Mutants of a minibinder against a carboxypeptidase regulatory-like domain

The target was Carboxypeptidase regulatory-like domain-containing protein, from Planctomycetota bacterium.

Target sequence: MRSRLAPVASVLAACLLLTGCQRIANVSGTVRVDGKPAKGLIVVFDPQATDAPRGVATTEGDGRYTVRRLGPGAKSGVPIGSYAVKVMADADNPASPKVPASYASGSALSFEVKGGGNTFDIDISNK

Starting binder sequence: GKEVPVRTYDLATGKPIGKPQSATYDAKTESVTLKDGTPLVVIDKSTDKKKKTYKFFPTTKKSKIPNVFVKVDKKALEQ

Folding the sequences together gives this model.
């Protein structure tokens, strides 16, 4: 008669997130600004789970990025889960194009990282 | 570890904040530790030799200063 018995699965899921049983998935993609691949941008994946590592990448000359989770050695991939995503210019990098606030500090971008490979292409318009 | 100068940047805007400060670099972990003990880790996947700095980021939102990153000159790490 205990409806509280249903939370057993929730406790198990929380333990998986805390014990390193989390599944790690690779995330990559391409950033374009006004249709052109954009070099020198910082892409941030902020997890909904506050204990989970952040994902960060910088874009290469072809606009490609590959996300690494922050931690010792900055390993490839991030835990499965929901992420807020923002793209920021690097003010000290002359190759870094401007990014509108709607993709940076005011970003509404999100991405669900699932098992396997994940590709998230970001198309930015300055109009 | 080796003490290196770092410049701090606002993660939300990408703009510099504050004055340069000293941090302790650990090559084994590829991290810097700020004066307050906060560790930041490097992300460097670029083969672009024109880049002159490495960027270090707080590992989680639970960091004492989760909304910053720091830059370190590559030359400072090569000595």
């Amino acid at each position: 008669m205990r409806s509280r018995l249903a939370p057993v699965a929730s406790v198990l899921a929380a333990c998986l997130l805390l014990t390193g049983c989390q599944r790690i998935a690779n995330v990559s993609g391409t950033v374009r600004v006004d249709g052109k691949p954009a070099k020198g941008l910082i892409v941030v994946f902020d997890p909904q789970a506050t204990d989970a590592p952040r994902g960060v990448a910088t874009t290469e000359g072809d606009g490609r990025y590959t996300v690494r989770r922050l931690g010792p050695g900055a390993k490839s991939g991030v835990p499965i889960g929901s992420y807020a995503v923002k793209v920021m210019a690097d003010a000290d990098n002359p190759a870094s194009p401007k990014v509108p606030a709607s993709y940076a500090s005011g970003s509404a971008l999100s991405f669900e990282v699932k098992g396997g490979g994940n590709t998230f292409d970001i198309d930015i318009s300055n109009k | 570890g080796k003490e290196v100068p770092v410049r701090t940047y606002d993660l939300a805007t990408g703009k510099p904040i504050g004055k340069p400060q000293s941090a302790t670099y650990d090559a084994k972990t590829e991290s810097v530790t700020l004066k307050d003990g906060t560790p930041l880790v490097v992300i460097d996947k670029s083969t672009d030799k024109k880049k002159k700095t490495y960027k270090f980021f707080p590992t989680t939102k639970k960091s004492k200063i989760p909304n910053v990153f720091v830059k370190v000159d590559k030359k400072a790490l090569e000595q």

All structures and binding changes described here were predicted by computer, and none was measured in the lab.

1. The V41Y mutant was predicted to engage the target more strongly than the starting design did. The start had no reliable placement on the target, whereas the new Tyr41, on the binder's fourth strand, rested against target Gly71 and Pro72. A broad ring probably covered this loop better than a short valine could. This mutant became the running best.

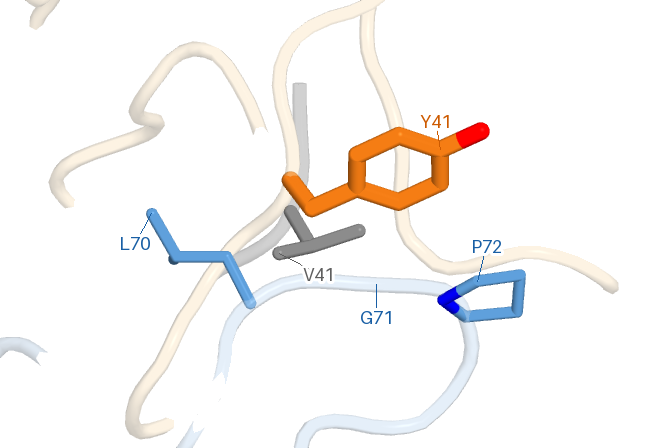
V41Y beside target Leu70, Gly71 and Pro72, with the old side chain gray, the new one orange and target residues blue. The close-ups each come from a single predicted structure, whose polar contacts are dashed; the description keeps to bonds found in a majority of the models.

2. With L11A and K71R, predicted binding moved downward. Binder Leu11 had touched target Met88, and binder Lys71 had formed salt bridges with target Asp90 and Asp92. The mutant could not be placed with confidence. Since arginine keeps the positive charge, lost hydrophobic packing was a plausible cause, but the mutations were not separated. Neither was kept.

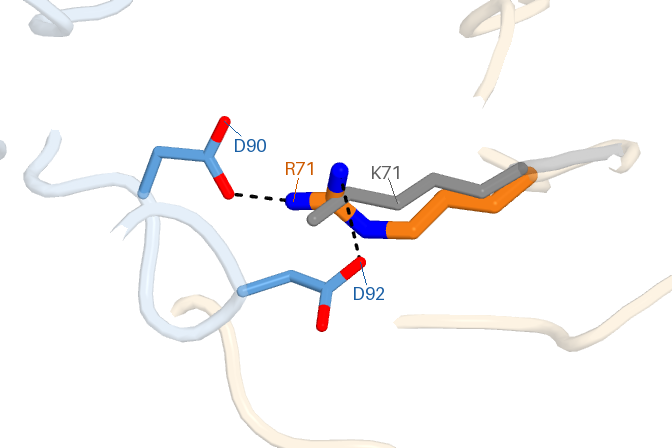
K71R with target Asp90 and Asp92.

3. The modelled affinity of the V42L and T59A mutant rose above the running best. The binder shifted, its Leu42 gaining a backbone hydrogen bond to target Arg68, its Tyr41 reaching target Leu70, and its Lys51 pairing with target Asp90. Binder Ala59 retained threonine's contacts with target Arg54 and Leu70. The gains apparently outweighed lost packing on target Ile42 and Ala57, and the approach of binder Asp44 to the like-charged Asp90. Both mutations were carried forward.

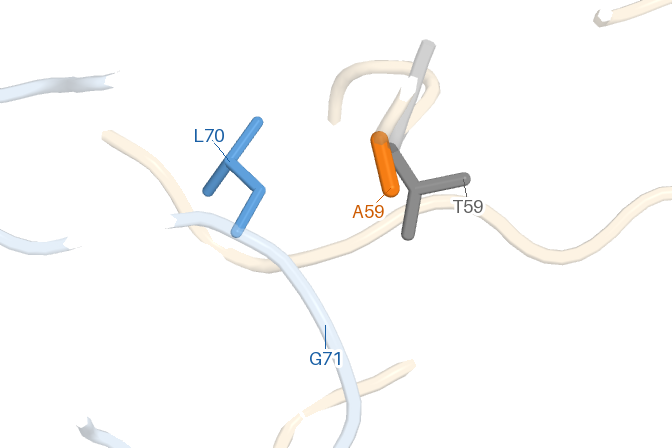
T59A near target Leu70 and Gly71.

4. After L42F and D44S, the binder was expected to hold the target more loosely than the running best did. Binder Phe42 lacked the backbone bond to target Arg68, and binder Ser44 made no lasting contact where aspartate had leaned on target Ile42. Any relief of charge repulsion seemed too small to repay these losses, and the pair was dropped.

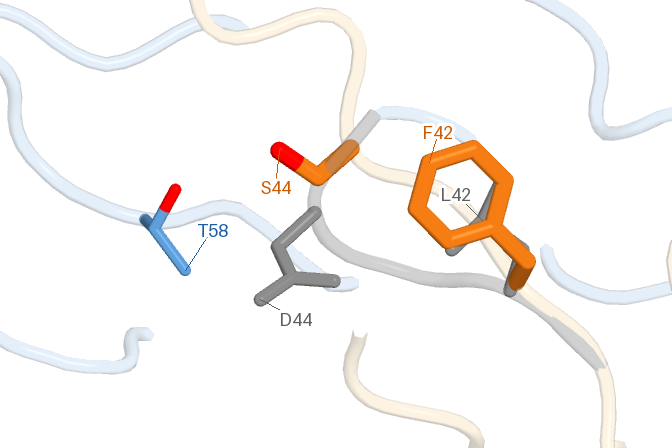
D44S and L42F near target Thr58, with the old binder laid onto the new pose.

5. The Y41A and F57W mutant engaged the target less strongly than the running best in the prediction. Binder Ala41 still touched target Leu70 but no longer Gly71 or Pro72. At binder position 57, tryptophan stayed against target Arg54 while exchanging Leu70 for Val44. Both mutations reduced coverage of the same target loop, so either could have been responsible. Neither was retained.

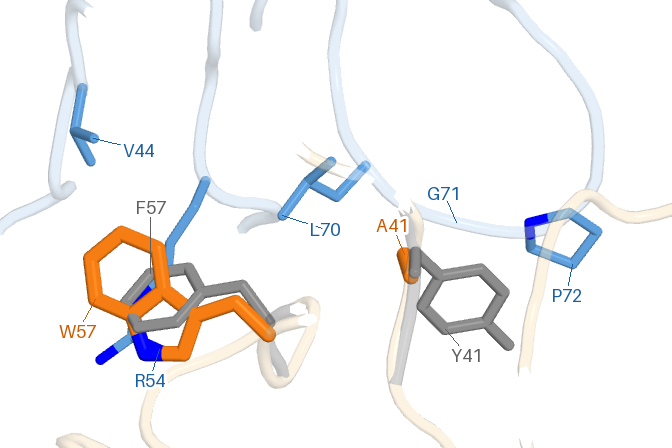
Y41A and F57W among target Val44, Arg54, Leu70, Gly71 and Pro72.

6. For I43Q and T60D, the direction of computed binding was downward. Binder Ile43 had nestled against target Val56 and Leu70; glutamine gave up Leu70 and hydrogen-bonded to target Thr58. Binder Thr60 had packed against target Asp51 and Ala52, but aspartate only grazed that loop, perhaps repelled by Asp51. The pose shifted and lost the bond to target Arg68. The running best stood.

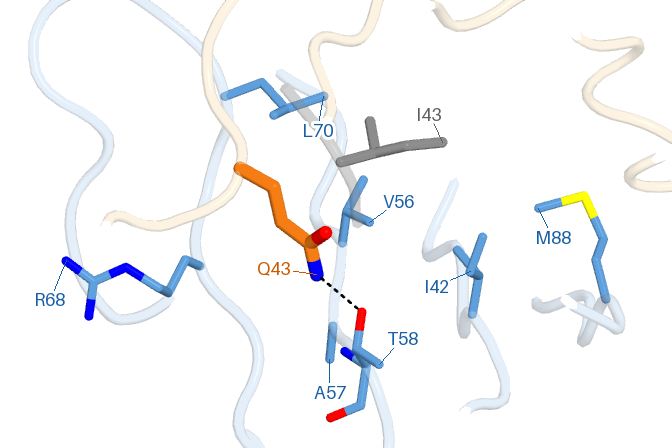
I43Q with target Val56, Thr58, Leu70 and their neighbours.

7. The predicted affinity of the D44K and F57V mutant sank below the running best. A positive charge near target Asp90 might have looked attractive, but binder Lys44 settled against target Thr58, leaving target Ile42 and forming no salt bridge. Binder Val57 kept target Leu70 but seemed too short to reach Arg54. Both mutations were discarded.

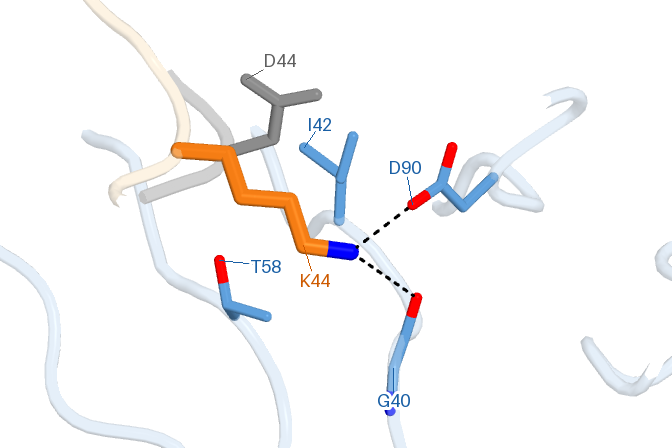
D44K with target Gly40, Ile42, Thr58 and Asp90.

8. After L11V and P58D, the modelled grip on the target was looser than that of the running best. The shorter binder Val11 lost target Met88. Binder Asp58 preserved the backbone bond to target Arg54, yet nearby binder residues lost their hold on target Leu70, Asp51 and Thr50. Proline restricts backbone motion and may have kept this loop in shape. Neither mutation went forward.

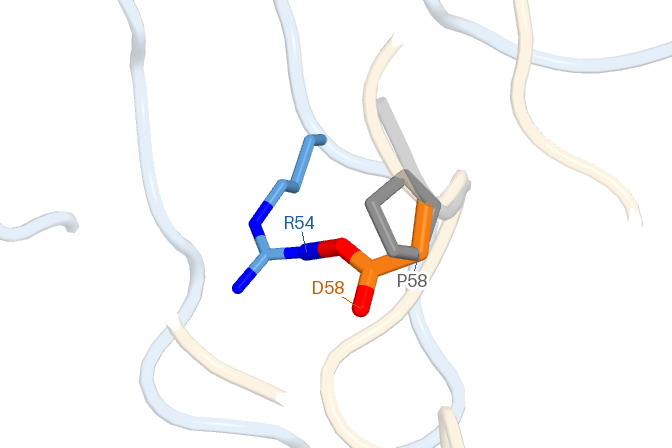
P58D beside target Arg54.

9. The D44H and K52R mutant was computed to engage the target about as strongly as the running best did. Binder His44 lay against target Ile42 and Asp90 without a negative charge, while binder position 52 went from a faint contact to no steady one. Binder Asp48 reached target Asn93, but binder Lys51 lost its salt bridge to Asp90. Gains and losses may have cancelled, and the running best was unchanged.

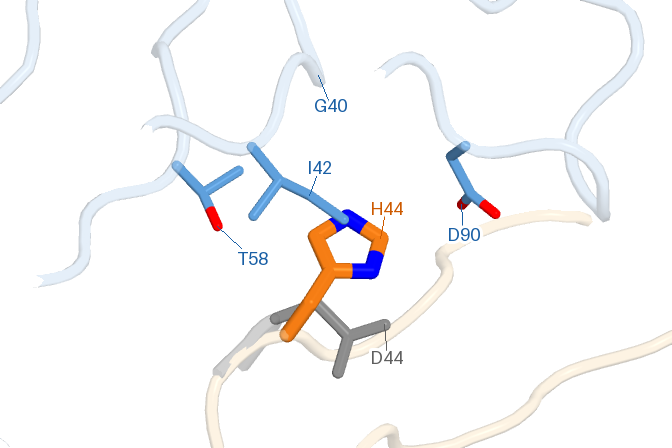
D44H with target Gly40, Ile42, Thr58 and Asp90.

10. With E30F and P58W, predicted binding moved steeply downward. Binder position 30 had little contact before or after. Binder Trp58, however, lost proline's backbone bond to target Arg54 and only brushed the surface, and the bond to target Arg68 also disappeared. Disruption of the proline's loop was the likelier cause, although E30F could not be cleared. The pair was rejected.

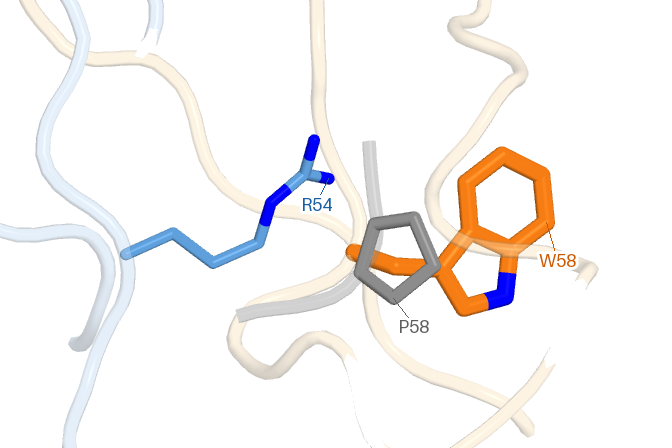
P58W beside target Arg54.

11. The Y41T and I43M mutant's expected affinity fell below the running best. The small binder Thr41 retained only target Gly71, and binder Met43 lay along target Val56, Ala57 and Thr58. Neither touched target Leu70 any longer, and the bond to target Arg68 was lost. Extra contact along the target strand apparently could not replace these, and neither mutation was kept.

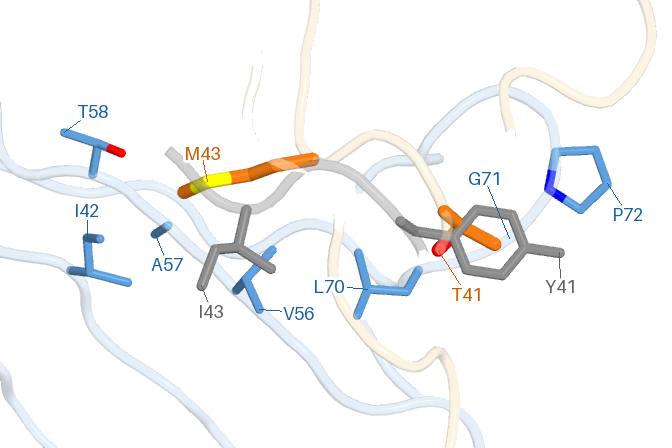
Y41T and I43M with target Ile42, Val56 to Thr58, and Leu70 to Pro72.

12. After S46Y, the binder was predicted to hold on about as tightly as the running best did. In this binder loop, serine had skimmed target Asn93, and tyrosine merely skimmed target Thr58. A large ring probably offered little without a surface to settle against. Binder Phe57 picked up target Val44 to no evident benefit, and the mutation was left behind.

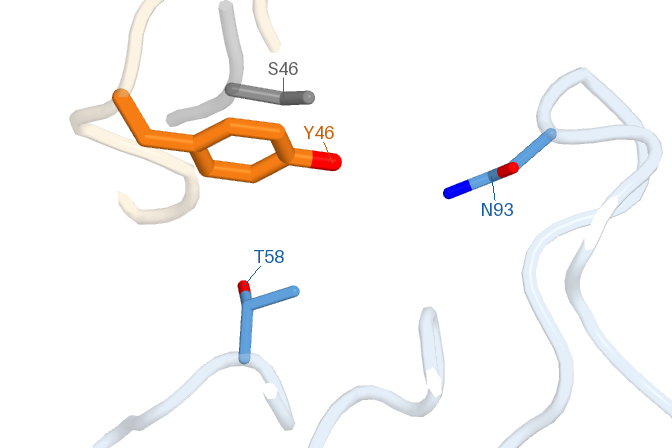
S46Y with target Thr58 and Asn93.

13. The Y41H and I43Y mutant engaged the target less strongly than the running best, as modelled. Binder His41 kept target Gly71 and Pro72. Binder Tyr43 hydrogen-bonded to target Thr58 and took over the backbone bond to Arg68 from binder Leu42. However, both mutated positions lost target Leu70, and binder Lys51 lost its salt bridge, which may have outweighed the new bonds. The pair was set aside.

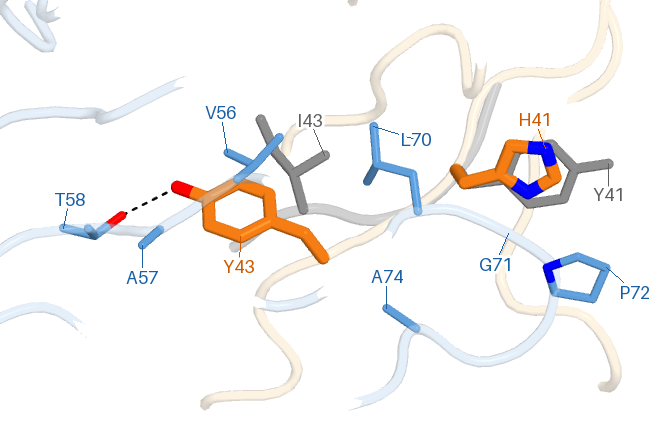
Y41H and I43Y near target Val56 to Thr58 and Leu70 to Pro72, with the old binder laid onto the new pose.

14. For L42Y and F57L, the direction of computed binding was upward. Binder Tyr42 kept the backbone bond to target Arg68, and binder Leu57 spanned target Arg54 and Leu70 as phenylalanine had. The only addition was binder Lys55 against target Ile42, so the contacts did not clearly explain the gain or assign it to either mutation. Both joined the running best.

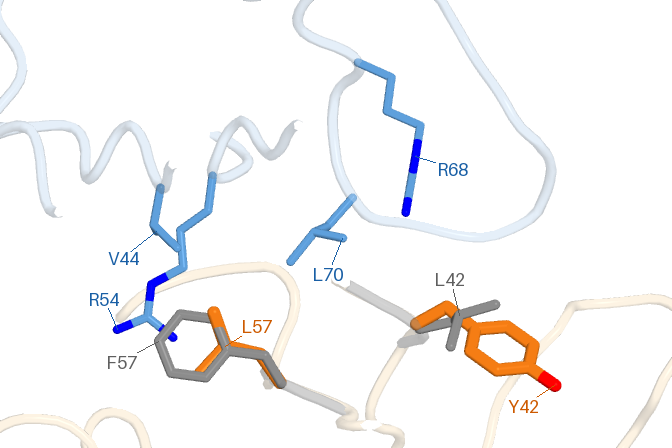
L42Y and F57L with target Val44, Arg54, Arg68 and Leu70.

15. The predicted affinity of the D44T and K51I mutant climbed above the running best. Binder Thr44 stayed on target Ile42 without placing a negative charge beside target Asp90. Binder Ile51 traded lysine's salt bridge with Asp90 for packing against target Asn93. Relieving repulsion while keeping contact may have helped, even though binder Ile43 and Lys55 left target Ile42. The mutations, untested singly, were both kept.

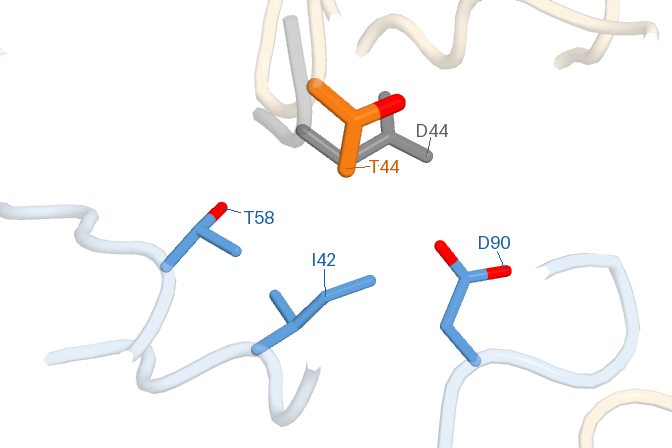
D44T with target Ile42, Thr58 and Asp90.

16. After I51F and K55N, the binder was expected to hold the target more loosely than the running best did. Binder Phe51 still met target Asn93, but binder Asn55 offered just a hydrogen bond to target Asp90, where lysine had formed salt bridges with Asp90 and Asp92. The missing charge plausibly cost more than new contacts elsewhere returned. Neither mutation was adopted.

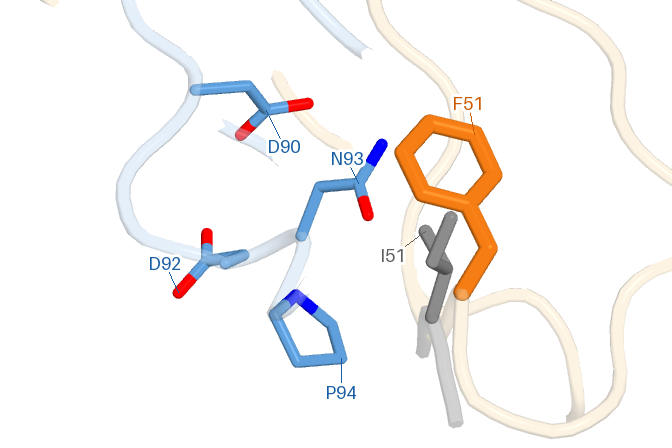
I51F with target Asp90, Asp92, Asn93 and Pro94.

The best design overall was mutant 15, which differed from the start by V41Y, V42Y, D44T, K51I, F57L and T59A. Its predicted binding was far better than the start's, and its interface was modelled with confidence.

Final binder sequence: GKEVPVRTYDLATGKPIGKPQSATYDAKTESVTLKDGTPLYYITKSTDKKIKTYKFLPATKKSKIPNVFVKVDKKALEQ

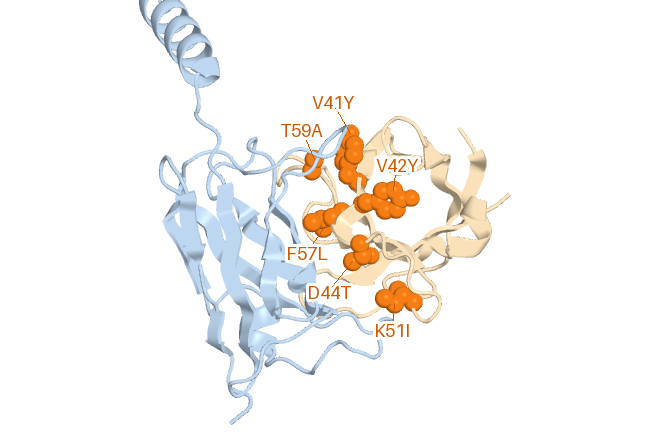
The whole final complex, with the target pale blue, the binder pale orange and side chains that differ from the start as orange spheres.

The predictions favored a binder that covered the target's Leu70 to Pro72 loop. Binder Tyr41 had the clearest support, since it helped on its own; most other preferences were inferred from paired mutations. Hydrophobic Ile43 on the binder suited target Val56 and Leu70, and leucine or phenylalanine at binder position 57 reached both target Arg54 and Leu70. Tyrosine or leucine at binder position 42 allowed the backbone bond to target Arg68.

Near the target's acidic Asp90 and Asp92, the predictions favored lysines at binder positions 55 and 71, with neutral threonine at 44 and isoleucine at 51. Elsewhere they favored binder Leu11 against target Lys86 and Met88, and an intact binder loop from Pro58 to Lys62, whose backbone bonded to target Arg54 and Thr50.

The binder changes to avoid, on these predictions, were replacing Pro58, shrinking Tyr41 or Leu11, removing the charge of Lys55, and putting an acid at position 60. Also disfavored were side chains at 43 that left target Leu70, at 44 that left target Ile42, and at 57 that failed to span target Arg54 and Leu70.